A leucine on one helix of the large ribosomal subunit protein uL29c, from Trieres chinensis, is the landmark of this site, a nonpolar spot where two leucines of an 84-residue minibinder meet. The binding effects described here, like the structures behind them, come from prediction and not from experiment.

Target sequence: MSTVQFNEMIALPNSEISQAIIQTEKELFQLQFKKATRQPFKPHEIKKAKRRLAQLKTILTSRLDALEKKRGNTVMKLIKKQNYMTGNF

Starting binder: MFLTILGLFILHLDDVREAAERGELSEEESRRRAAELIRAAEERARSSGMSEEEVQRLLRRMRSIERMTLRAIRAIFEAMAHHQ

Modelled complex:
């Protein structure tokens, strides 16, 4: 199931990847807030949101790496020199 | 949060450069789109609870990347003008 979803996410345009990350981060925050305030929540949904977010961030990193390999994309080389790519996602 | 917002900005800004290269955006439209991307990223950073220090660091990096990208876009338009 997750392999099929991951393959579908790989084909999404940049705007949809961006929206998916934003939405998943919102969902995860809401679930964690419910847990912290003792409201009803489903622990399985926290695990699902964390997994989906990790998958989306993997795609983001892969697309940024692909930009580095494009001919004439000097912006990505400078970003790597400024240690952006050594940071945590 | 910082690196995710920055990474998405870079990805979208490169989409702007590509669209300009294909003739889908003018240089002026490219500047507007880049500015919009920075405002959206700043708004997201502030709404996510980033400290002012982190927001200013993010803006500094995004503006640096914007300048380099718009310079590349200008070079594309100058090259096209010479191919007339």
């Amino acid at each position: 199931m997750s392999t099929v979803q991951f393959n579908e996410m790989i084909a999404l345009p940049n705007s949809e990847i961006s929206q998916a990350i934003i939405q998943t981060e919102k969902e995860l925050f809401q679930l964690q807030f419910k847990k912290a305030t003792r409201q009803p929540f489903k622990p399985h949904e926290i695990k699902k949101a964390k997994r989906r977010l990790a998958q989306l961030k993997t795609i983001l990193t892969s697309r940024l790496d692909a930009l580095e390999k494009k001919r004439g994309n000097t912006v990505m080389k400078l970003i790597k020199k400024q240690n952006y790519m050594t940071g945590n996602f | 949060m910082f690196l995710t917002i920055l990474g998405l900005f870079i990805l979208h800004l490169d989409d702007v450069r590509e669209a300009a290269e294909r003739g889908e955006l003018s240089e002026e439209e490219s500047r507007r789109r880049a500015a919009e991307l920075i405002r959206a990223a700043e708004e997201r950073a502030r709404s996510s609870g980033m400290s002012e220090e982190e927001v200013q660091r993010l803006l500094r990096r995004m503006r640096s990347i914007e300048r380099m990208t718009l310079r590349a876009i200008r070079a594309i338009f100058e090259a096209m003008a010479h191919h007339q």

The landmark is the target's L60, which forms a hydrophobic patch with I21, L64 and L67, bordered by the polar N14, S15 and S18. The binder lays its first helix across this patch, while its second helix reaches the target's I22 and E25. Each step makes substitutions in the binder and is judged against the current lead, initially the starting design.

The first step combines L11F and D14V, and under this pair the predicted affinity moves sharply downward. In the lead, the binder's L11 nestles among the target's N14, L60, R63, L64 and L67, while its D14 rests against L67, forms a salt bridge with K70 and hydrogen-bonds to N73. Phenylalanine adds bulk, and valine can make neither polar bond. The variant has no reliable pose, and either substitution could be responsible.

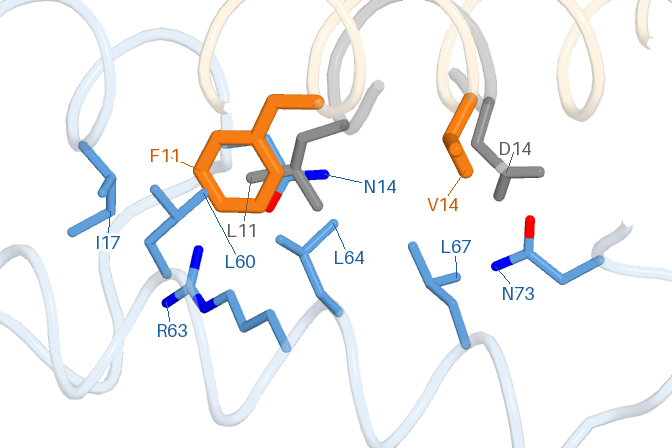
L11F and D14V near the target's N14, L60, L64, L67 and N73, with old side chains gray, new ones orange and target residues blue. Here and below, any dashes link polar atoms that lie close in one sampled model; the text goes by what most predictions agree on, which may be fewer bonds.

The second step brings L11E and E18N. Modelled binding to the target after these substitutions: greatly reduced. Glutamate puts a charge where the binder's L11 meets three target leucines, and burying a charge is usually costly. Asparagine at binder position 18 also gives up a salt bridge with the target's K70. No dependable complex emerges to show which matters more.

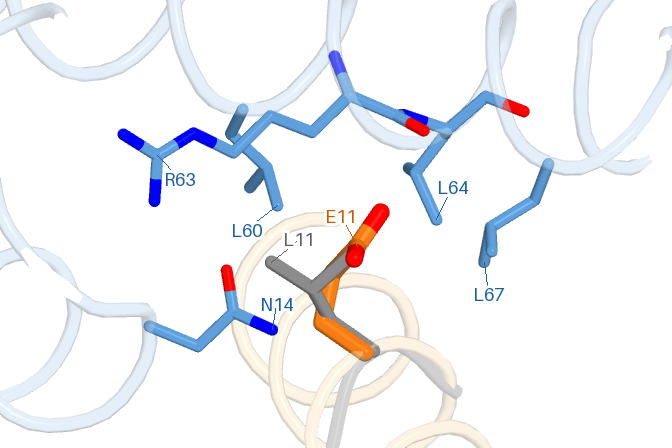
L11E, laid onto the earlier design's pose, among the target's N14, L60, R63, L64 and L67.

Next to the current lead, the variant with L8N and T69I is predicted to bind far worse. The binder's L8 lies against the target's S18, I21 and L60, whereas T69, on the third helix, only grazes V75. The variant cannot be placed with confidence. A polar amide on the hydrophobic patch is the likelier cause, though this step does not separate the two.

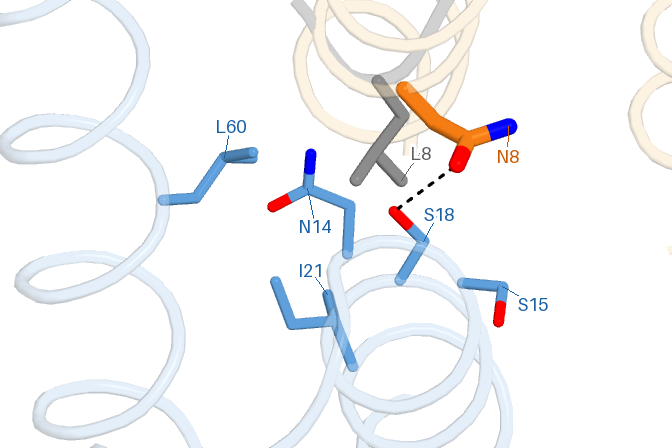
L8N beside the target's S18, I21 and L60.

If the binder is given L8M and R61K, it is expected to bind about as well as before. Methionine keeps the leucine's contacts with the target's S18, I21 and L60, as suits a flexible, nonpolar side chain of similar volume. At binder position 61, arginine brushes the target's Q82 and N83, and lysine brushes just N83. With no clear gain, the lead stays.

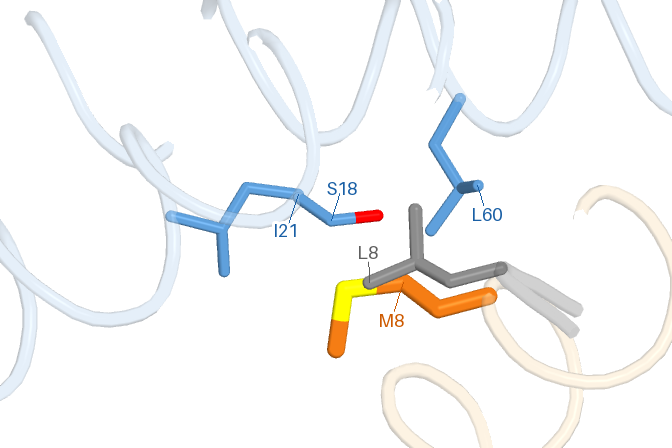
L8M against the target's S18, I21 and L60.

Together, L6V and G7A probably impair binding, by the model's account. The binder's L6 has no lasting contact, and valine there only skims the target's Q82. G7 lies lightly over the target's L60 and L64, while alanine presses against L60 and F89. The added contact does not explain the loss. The methyl group may crowd a close approach between helices, or the branched valine may sit less comfortably in the binder's helix.

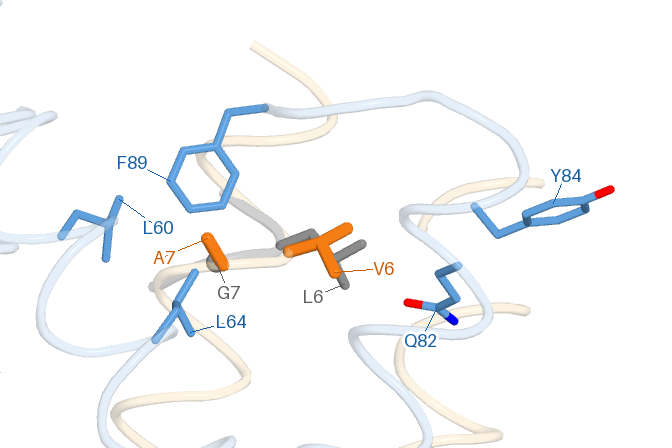
G7A and L6V with the target's L60, L64, Q82 and F89.

Versus the current lead, the D15Q variant is predicted to be a much weaker binder. The binder's D15 lies against the target's N14 and hydrogen-bonds to it, and with glutamine no trustworthy pose is found. This substitution stands alone, so the loss belongs to position 15. Glutamine can form hydrogen bonds too, but it is longer and uncharged, which suggests that the reach of aspartate, its charge or both matter here.

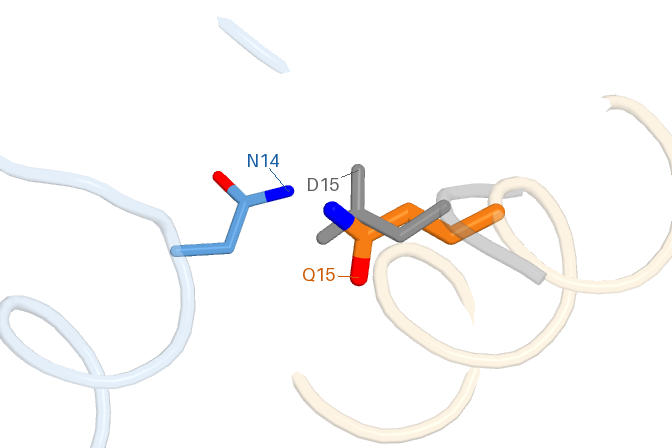
D15Q next to the target's N14.

Under L3R and L8F, the computed affinity falls steeply. The binder's L3 leans on G87, N88 and F89 at the end of the target chain, and arginine replaces that nonpolar side chain with a charged one. Phenylalanine keeps position 8 hydrophobic but must fit a rigid ring against the target's S18, I21 and L60. Without a credible pose, neither change can be singled out.

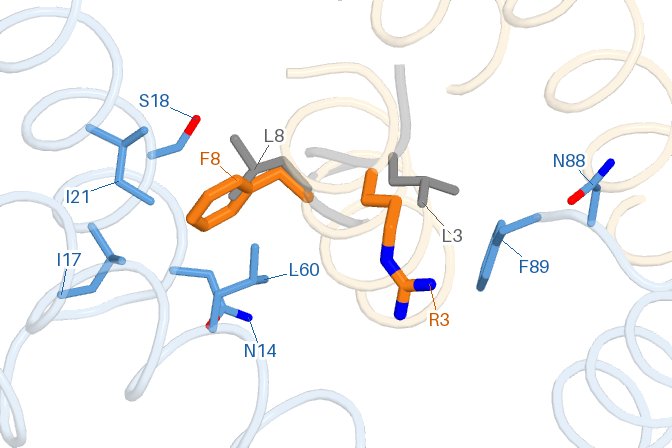
L8F and L3R with the target's S18, I21, L60, N88 and F89.

The eighth step pairs L8P with D15N. Predicted binding afterward: much reduced, with no settled placement on the target. Proline lacks the backbone hydrogen that a helix needs, so it may distort the binder just where L8 covers the target's I21 and L60. Asparagine keeps the size of the binder's D15 but removes its charge beside the target's N14. Both could contribute.

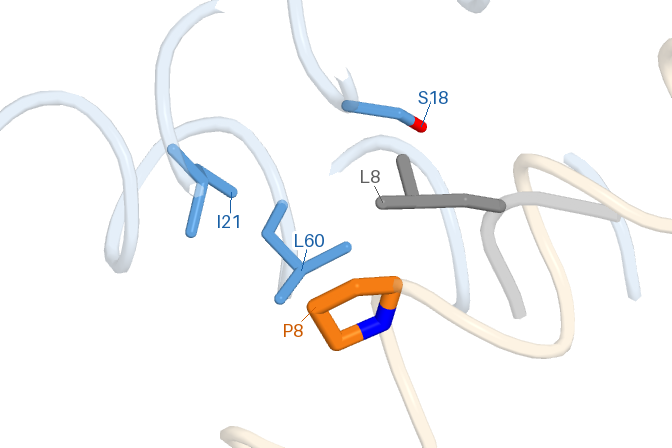
L8P by the target's S18, I21 and L60.

Compared with the current lead, the variant carrying L11F alone binds far worse in the prediction. The leucine's contacts with the target's N14, L60, R63, L64 and L67 give way to an uncertain arrangement. L11F is therefore enough to produce a loss like that of the first step, even with the binder's D14 intact. Since phenylalanine is also hydrophobic, the pocket appears to select for size and shape.

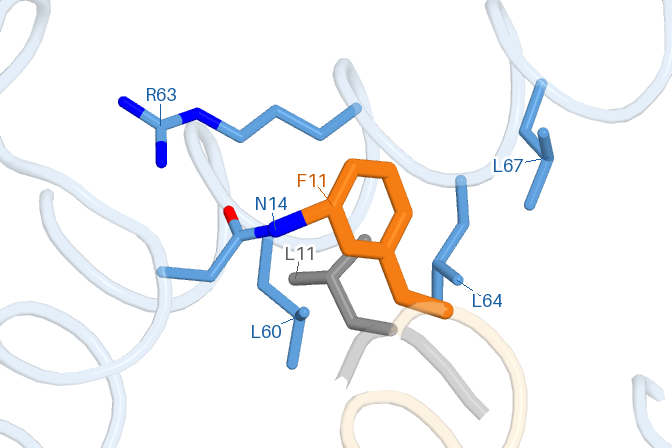
L11F among the target's N14, L60, R63, L64 and L67.

Given D14T and E18M, the binder is expected to hold the target far less well. Its D14 and E18 both form salt bridges with the target's K70, and D14 also meets L67 and N73. The substitutions remove both negative charges and leave the binder's R17 near that lysine, so unrelieved repulsion is a plausible cause. The model offers no firm pose in which to check this.

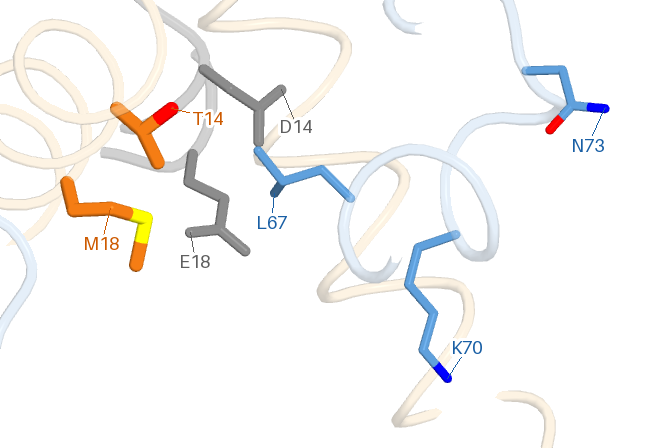
D14T and E18M near the target's L67, K70 and N73.

H12L with S30A probably improves binding, according to the prediction. The binder's H12 touches the target's N14, S15 and S18 and hydrogen-bonds to S18. Leucine keeps the contacts with N14 and S15 and gives up the bond, while elsewhere the binder's L3 loses touch with N88. An exposed hydrogen bond competes with water and may be worth less than a snug nonpolar fit. Binder position 30 makes no regular contact in either form, but alanine could steady the second helix, so the credit stays with the pair. This variant becomes the current lead.

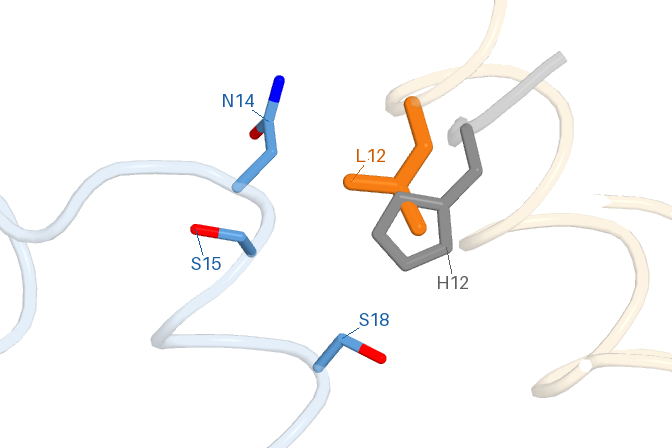
H12L beside the target's N14, S15 and S18.

Set against this lead, the variant with L3R and M68R is predicted to be the stronger binder. In the lead, the binder's L3 rests on the target's F89 and its M68 on V75, and neither arginine keeps a stable contact. The contacts thus do not account for the gain, though they suggest that this end of the target is dispensable. Both substitutions are carried forward. Their success also turns suspicion for the seventh step toward L8F, although the background differs.

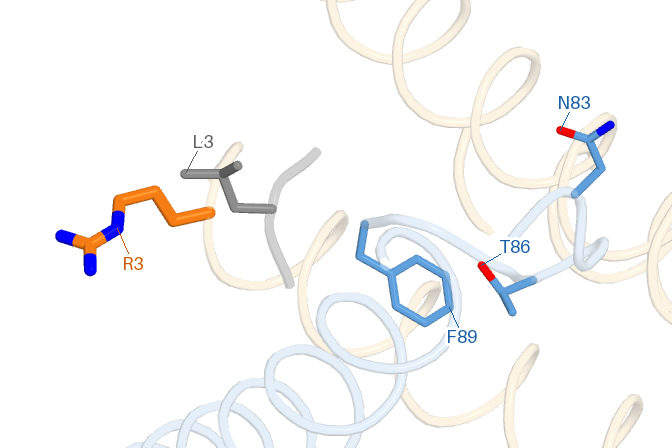
L3R with the target's N83, T86 and F89.

With D15N and R68Q, the modelled affinity drops a long way. The binder's N15 still hydrogen-bonds to the target's N14 but no longer lies closely against it. Q68 meets the target's L78 and Q82, which arginine does not, and the binder shifts, its D14 gaining a hydrogen bond to N73. These new contacts do not rescue the variant. Along with D15Q, the result hints that an amide cannot stand in for the carboxylate at position 15, although R68Q and the movement cloud the comparison.

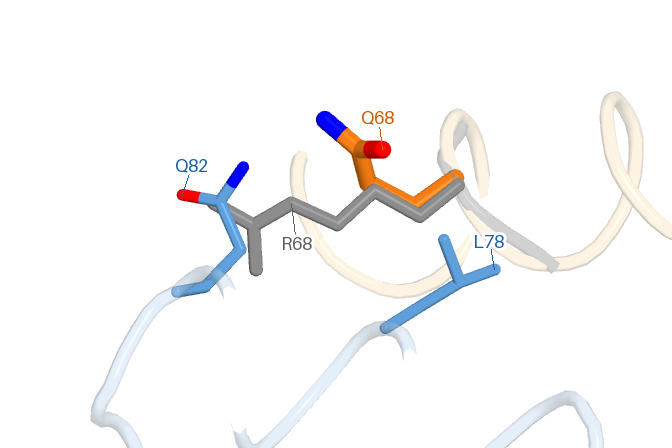
R68Q near the target's L78 and Q82, with the old binder laid onto the new pose.

The fourteenth step introduces L8F and I10H. Computed binding after the pair: markedly reduced. The binder's F8 keeps the target's S18, I21 and L60 and adds I17. H10 keeps the isoleucine's contact with L64, adds L67 and hydrogen-bonds to R71. However, the binder moves, and its L11 loses contact with the target's L60. One reading is that the rings lever the helix out of its seat, trading a central contact for peripheral ones.

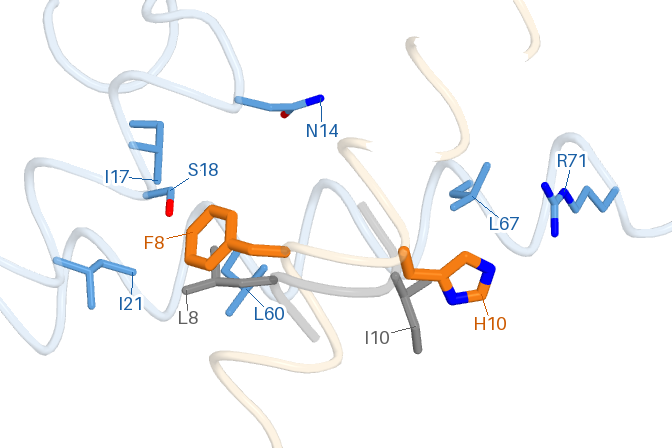
L8F and I10H with the target's I17, S18, I21, L60, L67 and R71.

Beside the current lead, the variant with L12E and R68Q is predicted to bind worse. Glutamate at binder position 12 restores a hydrogen bond to the target's S18 but loses the leucine's contacts with N14 and S15. Q68 only brushes the target's T74 and L78, and the pose changes. As with histidine, bonding to S18 goes with the poorer design, which fits a preference for nonpolar contact here, though R68Q may share the blame.

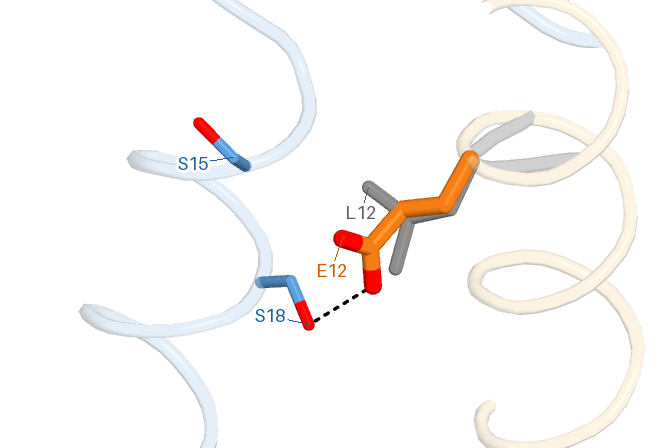
L12E by the target's S15 and S18, with the old binder laid onto the new pose.

If the binder receives L11Y and R44Y, it is expected to bind far more weakly. Its L11 sits among the target's N14, L60, R63 and L64, and its R44 lies along I22 and forms a salt bridge with E25. No convincing complex is found with the tyrosines. The loss with L11F alone makes a ring at position 11 a sufficient explanation, so little is learned about position 44.

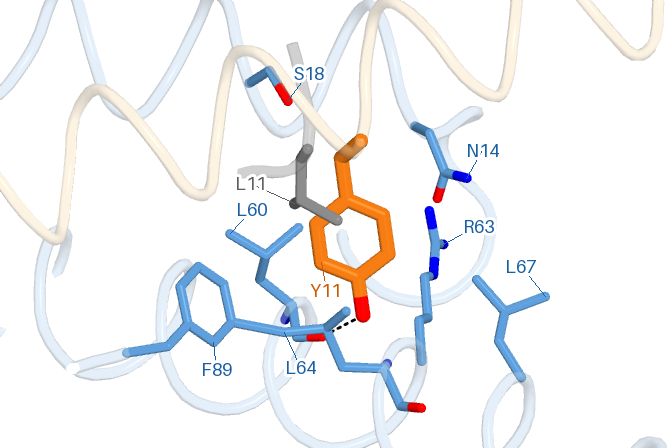
L11Y among the target's N14, L60, R63, L64 and L67.

L8N together with L11F is predicted to impair binding severely. These are the two binder leucines that meet over the target's L60, one extending toward I21 and the other toward L64. One becomes polar and the other bulkier, and the pose becomes indeterminate. The gains made elsewhere in the lead apparently cannot compensate.

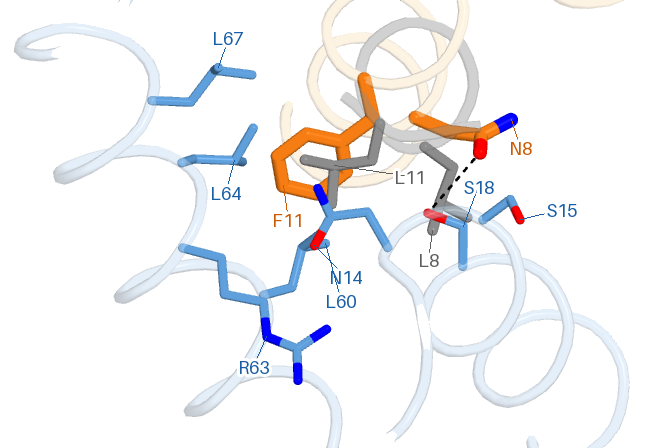
L11F and L8N with the target's N14, S18, L60, R63 and L64.

Relative to the current lead, the R44H variant is the stronger binder in the model. Histidine keeps the arginine's contact with the target's I22 and replaces the salt bridge to E25 with a hydrogen bond. The binder resettles, bringing its T4 against the target's I21. The gain belongs to this one substitution, perhaps because the shorter side chain lets the first helix seat more fully. R44H is kept.

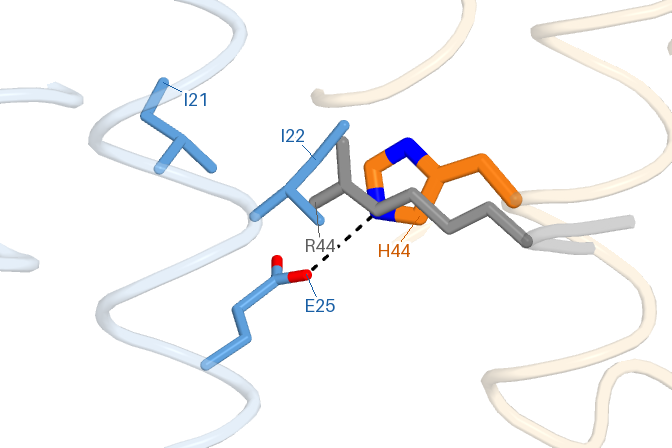
R44H beside the target's I21, I22 and E25.

This last lead is the best design overall. It carries L3R, H12L, S30A, R44H and M68R, has a confidently modelled interface and is predicted to bind far better than the starting design.

Final binder: MFRTILGLFILLLDDVREAAERGELSEEEARRRAAELIRAAEEHARSSGMSEEEVQRLLRRMRSIERRTLRAIRAIFEAMAHHQ

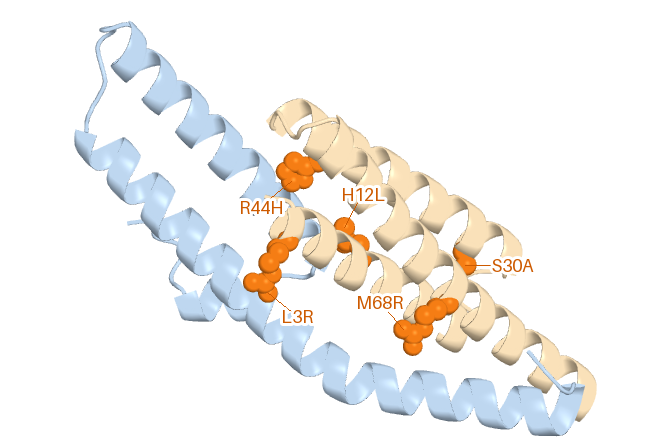
The final complex, with the target pale blue, the binder pale orange and the side chains that differ from the start as orange spheres.

For this target, the predictions favor a helix that covers the patch around L60 with medium-sized, nonaromatic, nonpolar side chains. Binder position 11 does best with leucine, set among the target's N14, L60, R63 and L64. Position 8 takes leucine or methionine against S18, I21 and L60. The binder's I10 covers L64, its T4 meets I21 and K57, and position 7 is best left as glycine on the limited evidence here.

Around that core, the predictions favor aspartate at binder position 15 for the target's N14, leucine at 12 against N14 and S15, and histidine at 44 for I22 and E25, the glutamate that the binder's M1 also touches. The acidic pair D14 and E18 is worth keeping, although its salt bridges to the target's K70 are not evident in the final model. They disfavor rings or a negative charge at 11, rings, amides or proline at 8, and amides at 15, with L11F and D15Q the only losses shown in isolation. Contacts with the far end of the target chain appear optional, and extra contacts bring no predicted benefit when the binder's L11 is drawn away from L60.